The starting design is an 84-residue helical minibinder against the cyanobacterial phycobilisome degradation protein NblA. All structures and binding effects described here come from computation, and none is an experimental finding.

Target sequence: MMKTQTLLPQFTIAELVFQVYHSGLLTPTHRQQLKTALLNDCLTEEDQTAINRLLHAVRRGWLKVVD

Starting design: MPEEDWIKAFIIFIQEIIIDLIKKIESGEESKEQAIKILELLISILKFIEKEAKDDKDKGEEKKPIKPLIKFLKSLIKIIKKKQ

Modelled complex:
Amino acid sequence: MMKTQTLLPQFTIAELVFQVYHSGLLTPTHRQQLKTALLNDCLTEEDQTAINRLLHAVRRGWLKVVD
Amino acid sequence: MPEEDWIKAFIIFIQEIIIDLIKKIESGEESKEQAIKILELLISILKFIEKEAKDDKDKGEEKKPIKPLIKFLKSLIKIIKKKQ
């Protein structure tokens, strides 16, 4: 019998970075979600690249860090 | 956007990750291999922040924890590797 069971995913690092880019804001909620994803998921090279891009965007002023 | 705001925010973010990672390592919920990967990423982020903030005369207080934190993370990696 095939069980229709979905893993209810936490947002992946890539999904969170995408959300931050589209909003233009890095909020405390985004930072908490990134922490949870980092600690609960296997960290891939794709994830590391996404985080590095996020850091560069914040440094360049393309994203605002808000509290 | 003031540059010190993003520096402070990322240092706090990194500190929070370290605290929770240590808890997961101590409870056995985190593999040593994954812990090392996370720690190496945190070191790379700290080095990026240190490099990008080096020009600012007013960043001395916000940068103070960066070098000691990098040293701490490197020593933690050594400890994890030795216990394997």
């Amino acid at each position: 019998m095939m069980k229709t069971q979905t893993l209810l995913p936490q947002f992946t690092i890539a999904e969170l970075v995408f959300q931050v880019y589209h909003s233009g804001l890095l909020t405390p909620t985004h930072r908490q979600q990134l922490k949870t994803a980092l600690l609960n998921d296997c960290l891939t090279e794709e994830d590391q690249t996404a985080i590095n891009r996020l850091l560069h965007a914040v440094r360049r002023g393309w994203l605002k860090v808000v509290d | 956007m003031p540059e010190e705001d993003w520096i402070k925010a990322f240092i706090i973010f990194i500190q929070e990750i370290i605290i929770d990672l240590i808890k997961k390592i101590e409870s056995g919920e985190e593999s040593k291999e994954q812990a090392i990967k996370i720690l190496e990423l945190l070191i790379s982020i700290l080095k990026f922040i240190e490099k990008e903030a080096k020009d600012d005369k007013d960043k001395g207080e916000e940068k103070k924890p960066i070098k000691p934190l990098i040293k701490f993370l490197k020593s933690l990696i050594k400890i994890i590797k030795k216990k394997q």

The binder meets the target with its first two helices. On helix 1, Trp6 and Phe10 cover a hydrophobic patch around target Val58, while Phe13, Ile17 and Leu21 follow the target helix from Arg31 to Leu39. Binder Glu3 and Asp20 form salt bridges with target Arg59 and Lys35, respectively, and binder Lys24 hydrogen-bonds to target Asn40 and the backbone of Leu39.

On helix 2, Ile38, Leu41, Ile45 and Phe48 face a mostly nonpolar surface that includes target Leu39, Leu43, Ile51 and Leu55. At either end, binder Gln34 bonds to the backbone of target Asp41, and binder Glu52 pairs with target Arg59.

Each step edits the binder and is compared with the reference, the best design so far.

## Step 1: E30I

For binding to the target, E30I is predicted to be beneficial. Position 30 lies in a binder loop, where glutamate and isoleucine alike only graze target Leu39. Elsewhere, binder Phe13 loses touch with target Leu34. A nonpolar side chain may be a better neighbour for leucine than a charged one, but the contacts do not explain the gain. This variant becomes the reference.

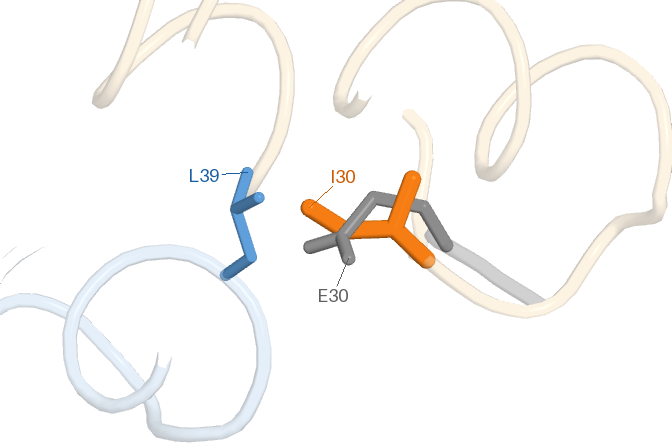
E30I beside target Leu39, with the old side chain in gray, the new one in orange and target residues in blue. Only one of the repeated predictions is pictured each time, with dashes for its possible hydrogen bonds; the description keeps to bonds found in a majority of the models.

## Step 2: K51S

With K51S, the modelled hold on the target loosens. Neither lysine nor serine at this helix 2 position makes lasting contact with the target, so the interface offers no explanation. The reference keeps Lys51.

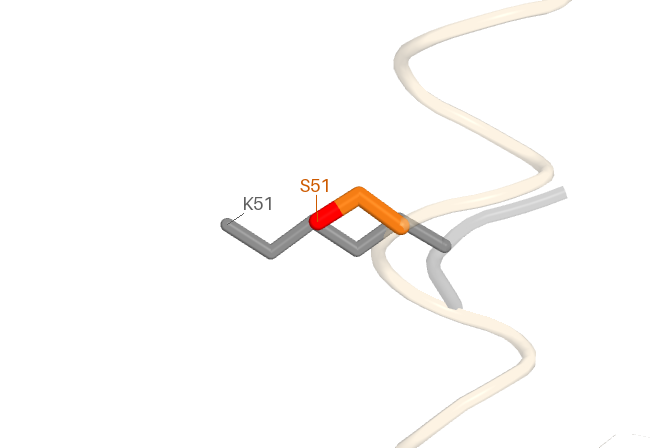
K51S, with no target residue near enough to be drawn.

## Step 3: K24R

Following K24R, the binder is expected to bind about as tightly as the reference. Lys24, on helix 1, rests against target Leu39 and hydrogen-bonds to Asn40. Arginine does both and adds a bond to the Leu39 backbone, as lysine did in the starting model. Both side chains are long, positive hydrogen-bond donors, which may make them interchangeable here. The edit is not kept.

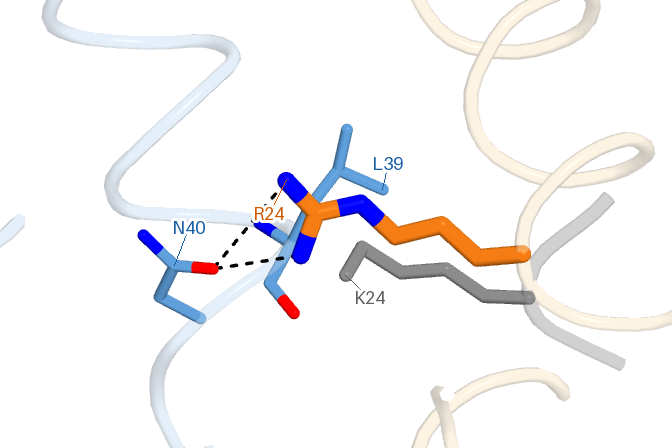
K24R with target Leu39 and Asn40.

## Step 4: E3W

For the E3W variant, predicted binding deteriorates sharply. Glu3 sits at the start of helix 1 and, despite its initial salt bridge, has no persistent target contact in the reference. The tryptophan variant cannot be placed reliably on the target, so its contacts are unknown. A bulky ring might crowd the region around target Arg59, but that is conjecture. Glu3 stays.

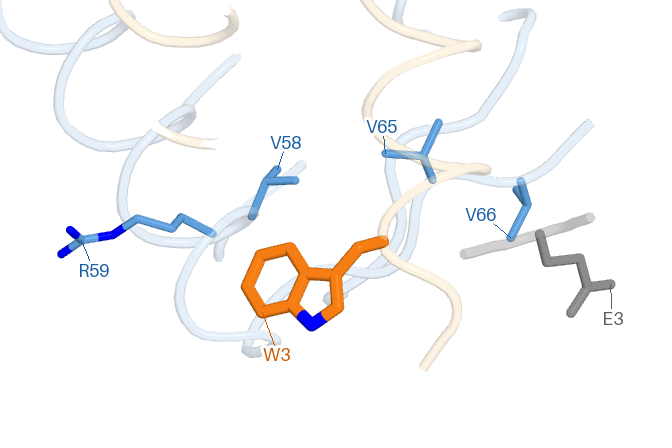
E3W laid onto the earlier design's pose, near target Val58, Arg59, Val65 and Val66.

## Step 5: F10M

The computed consequence of F10M is weakened binding. From helix 1, the Phe10 ring reaches target Leu26, Leu54, Leu55 and Val58, whereas methionine retains only Val58. Both are hydrophobic, so shape is the likely difference: a broad ring can span a patch that a slender, flexible chain covers only in part. Phe10 is retained.

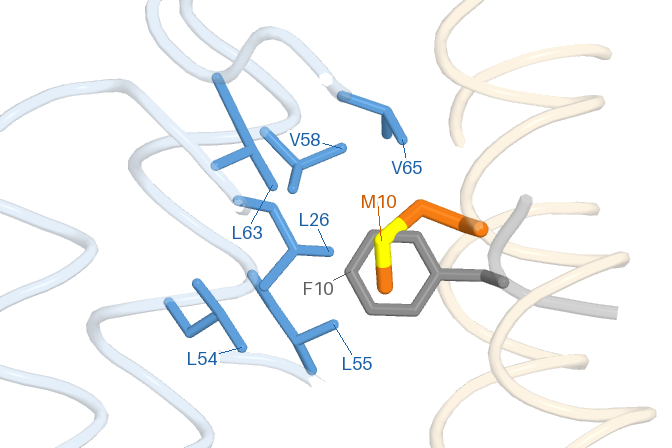
F10M among target Leu26, Leu54, Leu55, Val58, Leu63 and Val65.

## Step 6: S31N and L41F

Together, S31N and L41F are predicted to be strongly beneficial for binding. Binder position 31, in a loop, stays clear of the target with either side chain. On helix 2, Leu41 touches target Leu43 and Ile51, and phenylalanine keeps these while extending to Gln48. Binder Trp6 also gains target Leu55, and Phe13 regains target Leu34.

The larger ring plausibly fills this largely nonpolar site better, although the two edits are not tested apart and neither can take sole credit. Both enter the new reference.

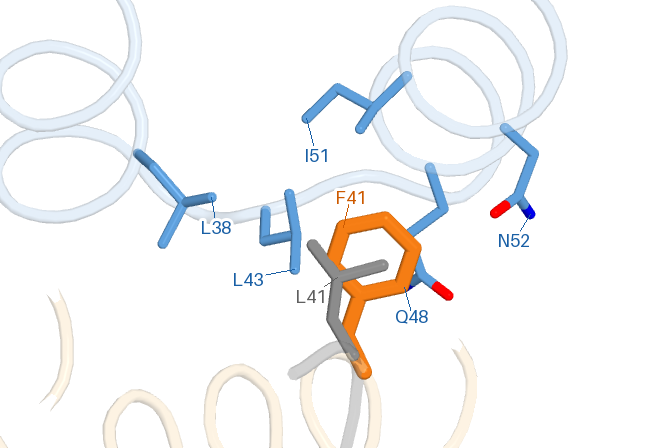
L41F with target Leu38, Leu43, Gln48, Ile51 and Asn52.

## Step 7: W6F and I30L

With W6F and I30L, the predicted hold loosens greatly. Trp6 lies against target Leu55, Val58 and Arg59, and the smaller phenylalanine no longer reaches Leu55. Leucine at position 30 skims target Leu39 much as isoleucine does. Binder Phe48 also loses its contact with target Arg59. Reduced aromatic coverage is a reasonable suspect, but a contribution from I30L cannot be excluded. The reference stands.

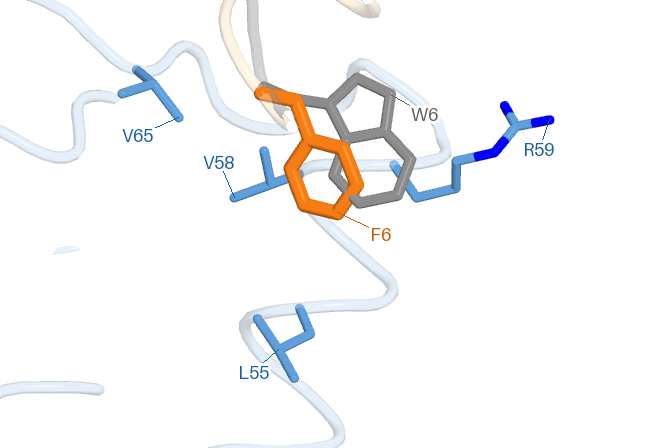
W6F with target Leu55, Val58, Arg59 and Val65.

## Step 8: F13Y and K24Y

Following F13Y and K24Y, the binder is expected to bind less tightly. Phe13 leans on target Arg31 and Leu34. Tyrosine gives up Leu34, lies along Arg31 and Lys35, and hydrogen-bonds to their backbone. At position 24, tyrosine keeps the contact with target Leu39 but drops the bond to Asn40. Elsewhere, binder Ile17 gains target Leu38, while Phe48 loses target Arg59.

New hydrogen bonds do not guarantee a gain, since polar groups must give up water to form them and other contacts may be displaced. Neither edit is adopted.

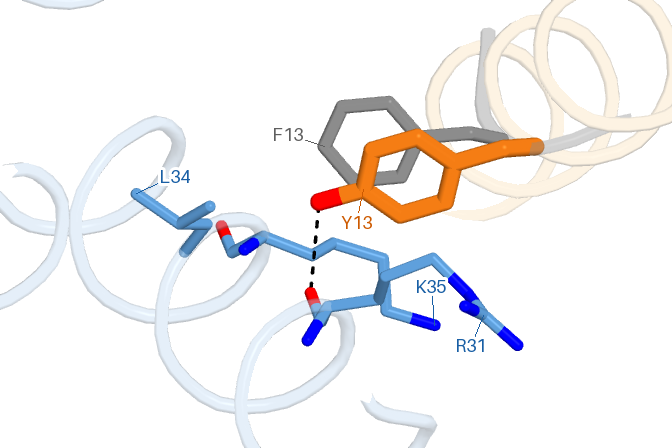
F13Y with target Arg31, Leu34 and Lys35.

## Step 9: F13L, K24R and E52A

For the variant with F13L, K24R and E52A, predicted binding improves. Leu13 keeps target Arg31 but not Leu34. Arg24 preserves the lysine's contacts and again bonds to the backbone of target Leu39. Ala52, on helix 2, still touches target Arg59 but cannot form the glutamate's salt bridge. Meanwhile, binder Trp6 picks up target Val65, and binder Lys37 meets target Leu43.

K24R alone was neutral in an earlier reference, which hints that the smaller side chains, or the combination, let the helices settle better. The individual shares remain unknown. All three edits carry into the new reference.

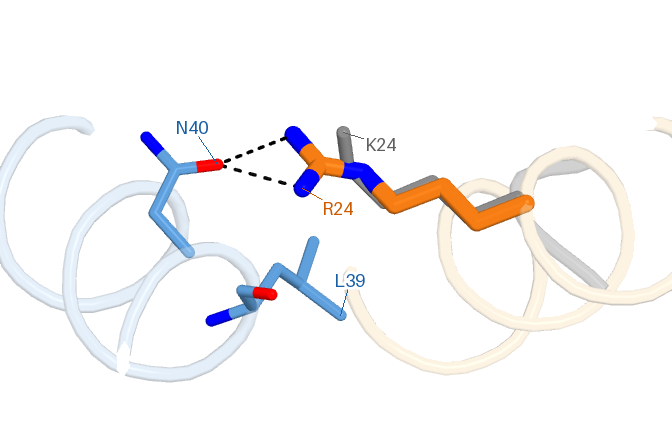
K24R with target Leu39 and Asn40.

## Step 10: I38L

The computed consequence of I38L is preserved binding. Either isomer at this helix 2 position contacts the target's own Leu38. Binder Lys37 loses target Leu43 and binder Phe41 loses target Leu38, with no evident cost. The site seems to accept an aliphatic side chain with either branching pattern. Ile38 stays.

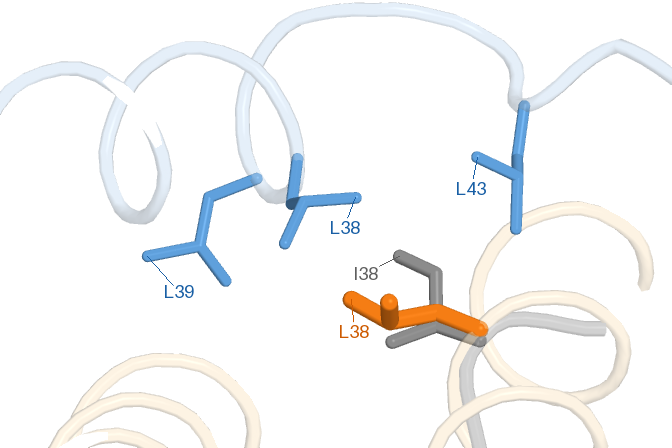
I38L with target Leu38, Leu39 and Leu43.

## Step 11: I7V, K37T and K51S

For binding, the combination of I7V, K37T and K51S is predicted to be neutral. Binder positions 7, on helix 1, and 51 have no sustained target contact before or after. Threonine at position 37 meets target Leu43 as lysine does, suggesting that this contact needs no charge. The bond from binder Gln34 to the backbone of target Asp41 disappears. The edits are set aside.

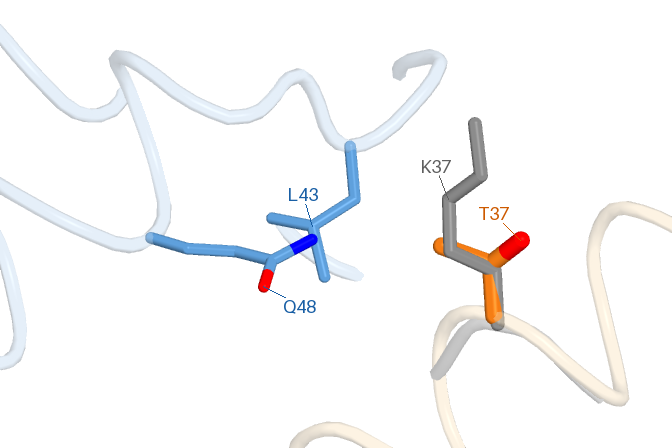
K37T with target Leu43 and Gln48.

## Step 12: I38L, K51S and K81E

With I38L, K51S and K81E, the modelled hold is essentially unchanged. Binder Leu38 maintains the contact with target Leu38, and Ser51 brushes target Arg59. Position 81, on helix 3, reverses its charge without engaging the target. Binder Phe10 loses target Val58 and Lys37 loses target Leu43, so individual contacts can evidently shift without changing the overall prediction. The reference remains.

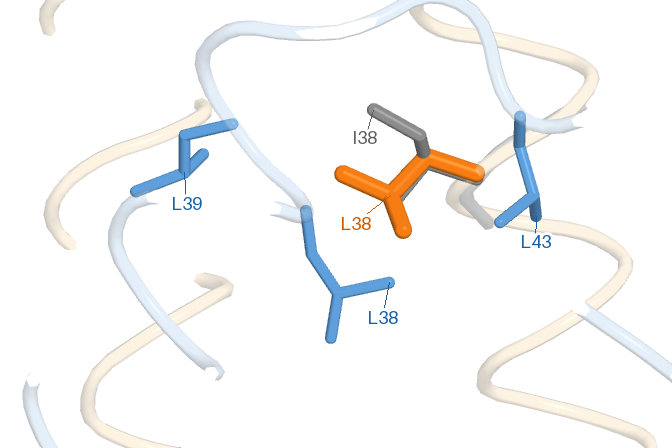
I38L with target Leu38, Leu39 and Leu43.

## Step 13: I38L and K64R

Following I38L and K64R, the binder should bind about as tightly as the reference, according to the model. Leucine reproduces the rearrangement of step 10, and binder Gln34 gains a bond to the backbone of target Leu39. K64R conserves a positive charge on helix 3, off the interface, where little effect would be expected. Neither edit is kept.

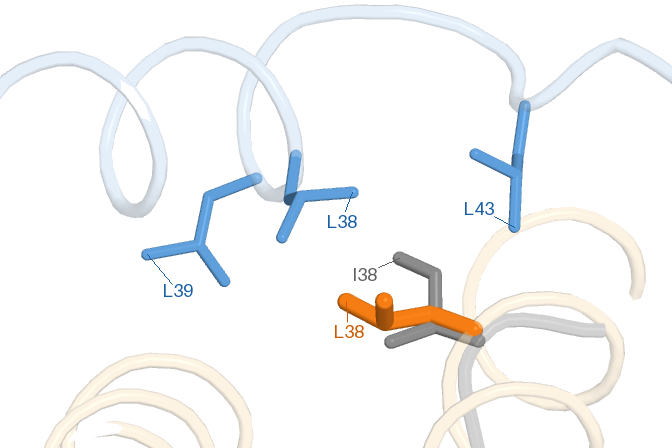
I38L beside target Leu38, Leu39 and Leu43.

## Step 14: I49F and P68E

For the variant with I49F and P68E, predicted binding deteriorates markedly. Ile49, on helix 2, does not engage the target, whereas phenylalanine reaches target Leu55. Position 68, on helix 3, stays off the interface. Binder Arg24 loses its bond to the backbone of target Leu39, and Lys37 loses target Leu43.

The new ring may crowd a site that binder Ile45 and Phe48 already cover, or replacing the proline may alter the binder's fold. This step cannot separate those possibilities, and both edits are dropped.

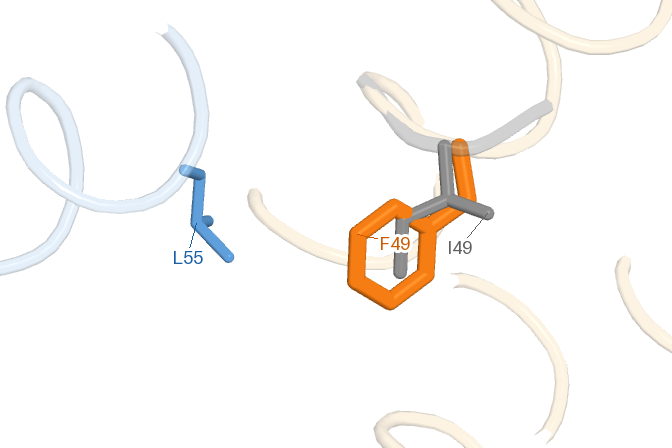
I49F with target Leu55.

## Step 15: Q34N and D56E

The computed consequence of Q34N with D56E is preserved binding. The shorter asparagine loses the bond to the backbone of target Asp41 and only lightly meets Cys42. D56E keeps a negative charge in a binder loop that position 56 does not bring into contact with the target. Binder Lys37 again parts from target Leu43. As in step 11, the Gln34 bond appears dispensable. The reference is unchanged.

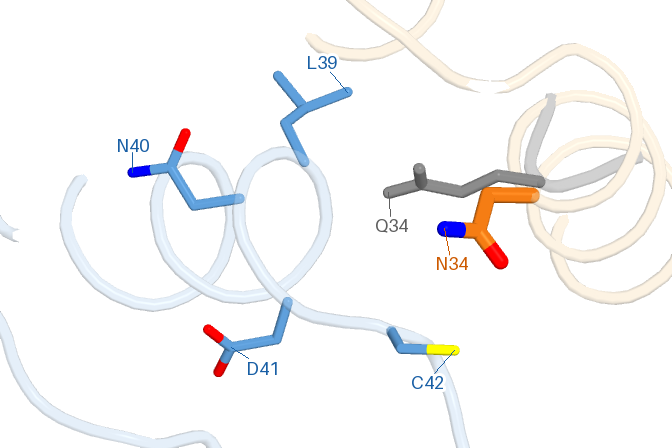
Q34N with target Leu39, Asn40, Asp41 and Cys42.

## Step 16: K51S

For binding to the target, K51S is predicted to be neutral. Lysine makes no lasting contact, and serine comes only just within reach of target Arg59. The same edit was unfavorable in step 2, so its effect may depend on the surrounding sequence, though the contacts do not show how. Lys51 stays.

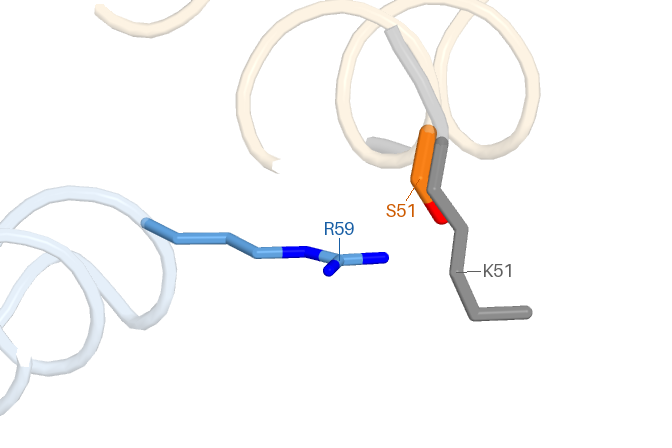
K51S with target Arg59.

## Step 17: A9G, F41H and F48I

With A9G, F41H and F48I, the predicted hold loosens drastically, and the model finds no trustworthy placement for the binder. In the reference, Ala9 on helix 1 grazes target Val65. Phe41 sits among target Leu38, Leu43, Gln48 and Ile51, and Phe48 covers target Leu55, His56 and Arg59.

Each edit has a plausible cost: glycine tends to destabilize helices, histidine brings polarity into a largely nonpolar site, and isoleucine offers less surface than phenylalanine. Which matters most is unknown, and none is kept.

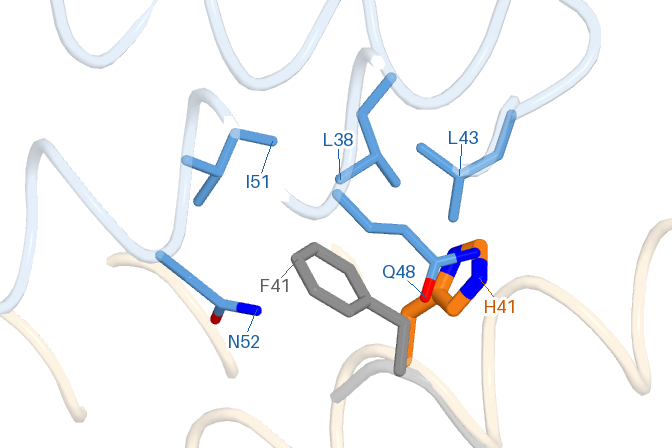
F41H laid onto the earlier design's pose, with target Leu38, Leu43, Gln48, Ile51 and Asn52.

## Step 18: E4F, I38L and I45V

Following E4F, I38L and I45V, the binder is expected to match the reference in binding strength. Position 4, on helix 1, engages the target with neither side chain. Binder Leu38 again meets target Leu38, while Phe41 loses that contact. Valine at position 45 still reaches target Leu55, suggesting that a slightly smaller aliphatic group suffices. The edits are not adopted.

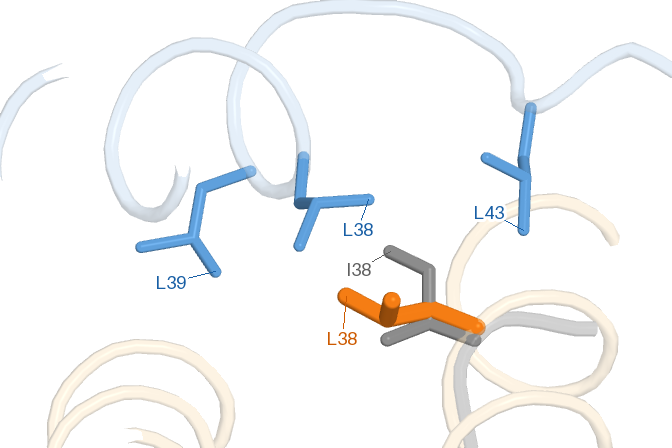
I38L with target Leu38, Leu39 and Leu43.

## What the predictions favor

The best design overall is the reference from step 9, carrying F13L, K24R, E30I, S31N, L41F and E52A. Its interface is modelled with confidence, and its predicted binding is far better than that of the start.

Final design: MPEEDWIKAFIILIQEIIIDLIKRIESGEINKEQAIKILEFLISILKFIEKAAKDDKDKGEEKKPIKPLIKFLKSLIKIIKKKQ

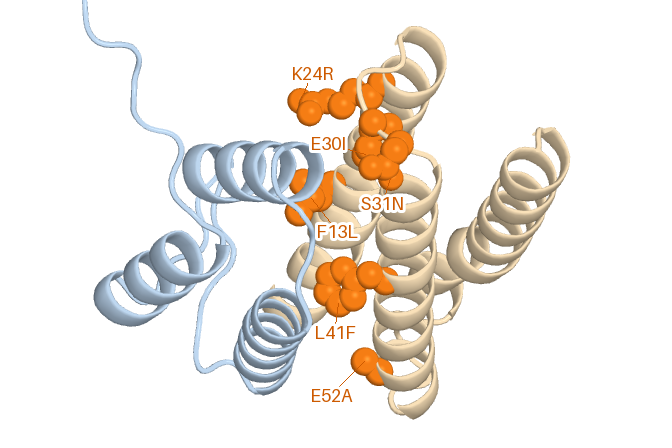
The whole final complex, with the target in pale blue, the binder in pale orange and the side chains that differ from the start as orange spheres.

The predictions favor large aromatic side chains on the target's hydrophobic patches. Binder Trp6 and Phe10 cover the region around target Leu55 and Val58, Phe41 fills the site between target Leu38, Leu43 and Ile51, and Phe48 spans target Leu55, His56 and Arg59. The evidence is most direct for Phe10, the only one edited alone.

Around these rings, aliphatic residues suit binder positions 13, 17, 21, 30, 38 and 45, with some latitude at 38 and 45. At the polar rim, the models favor a long positive donor at position 24, facing target Leu39 and Asn40. Binder Asp20 and Asp55, both untested, pair with target Lys35 and Arg59 in the final model, while the Glu52 salt bridge and the Gln34 hydrogen bond appear expendable.

The predictions argue against shrinking the aromatic anchors or making them polar, and against tryptophan at position 3. They also disfavor F13Y with K24Y and I49F with P68E, pairs that create new contacts yet weaken modelled binding.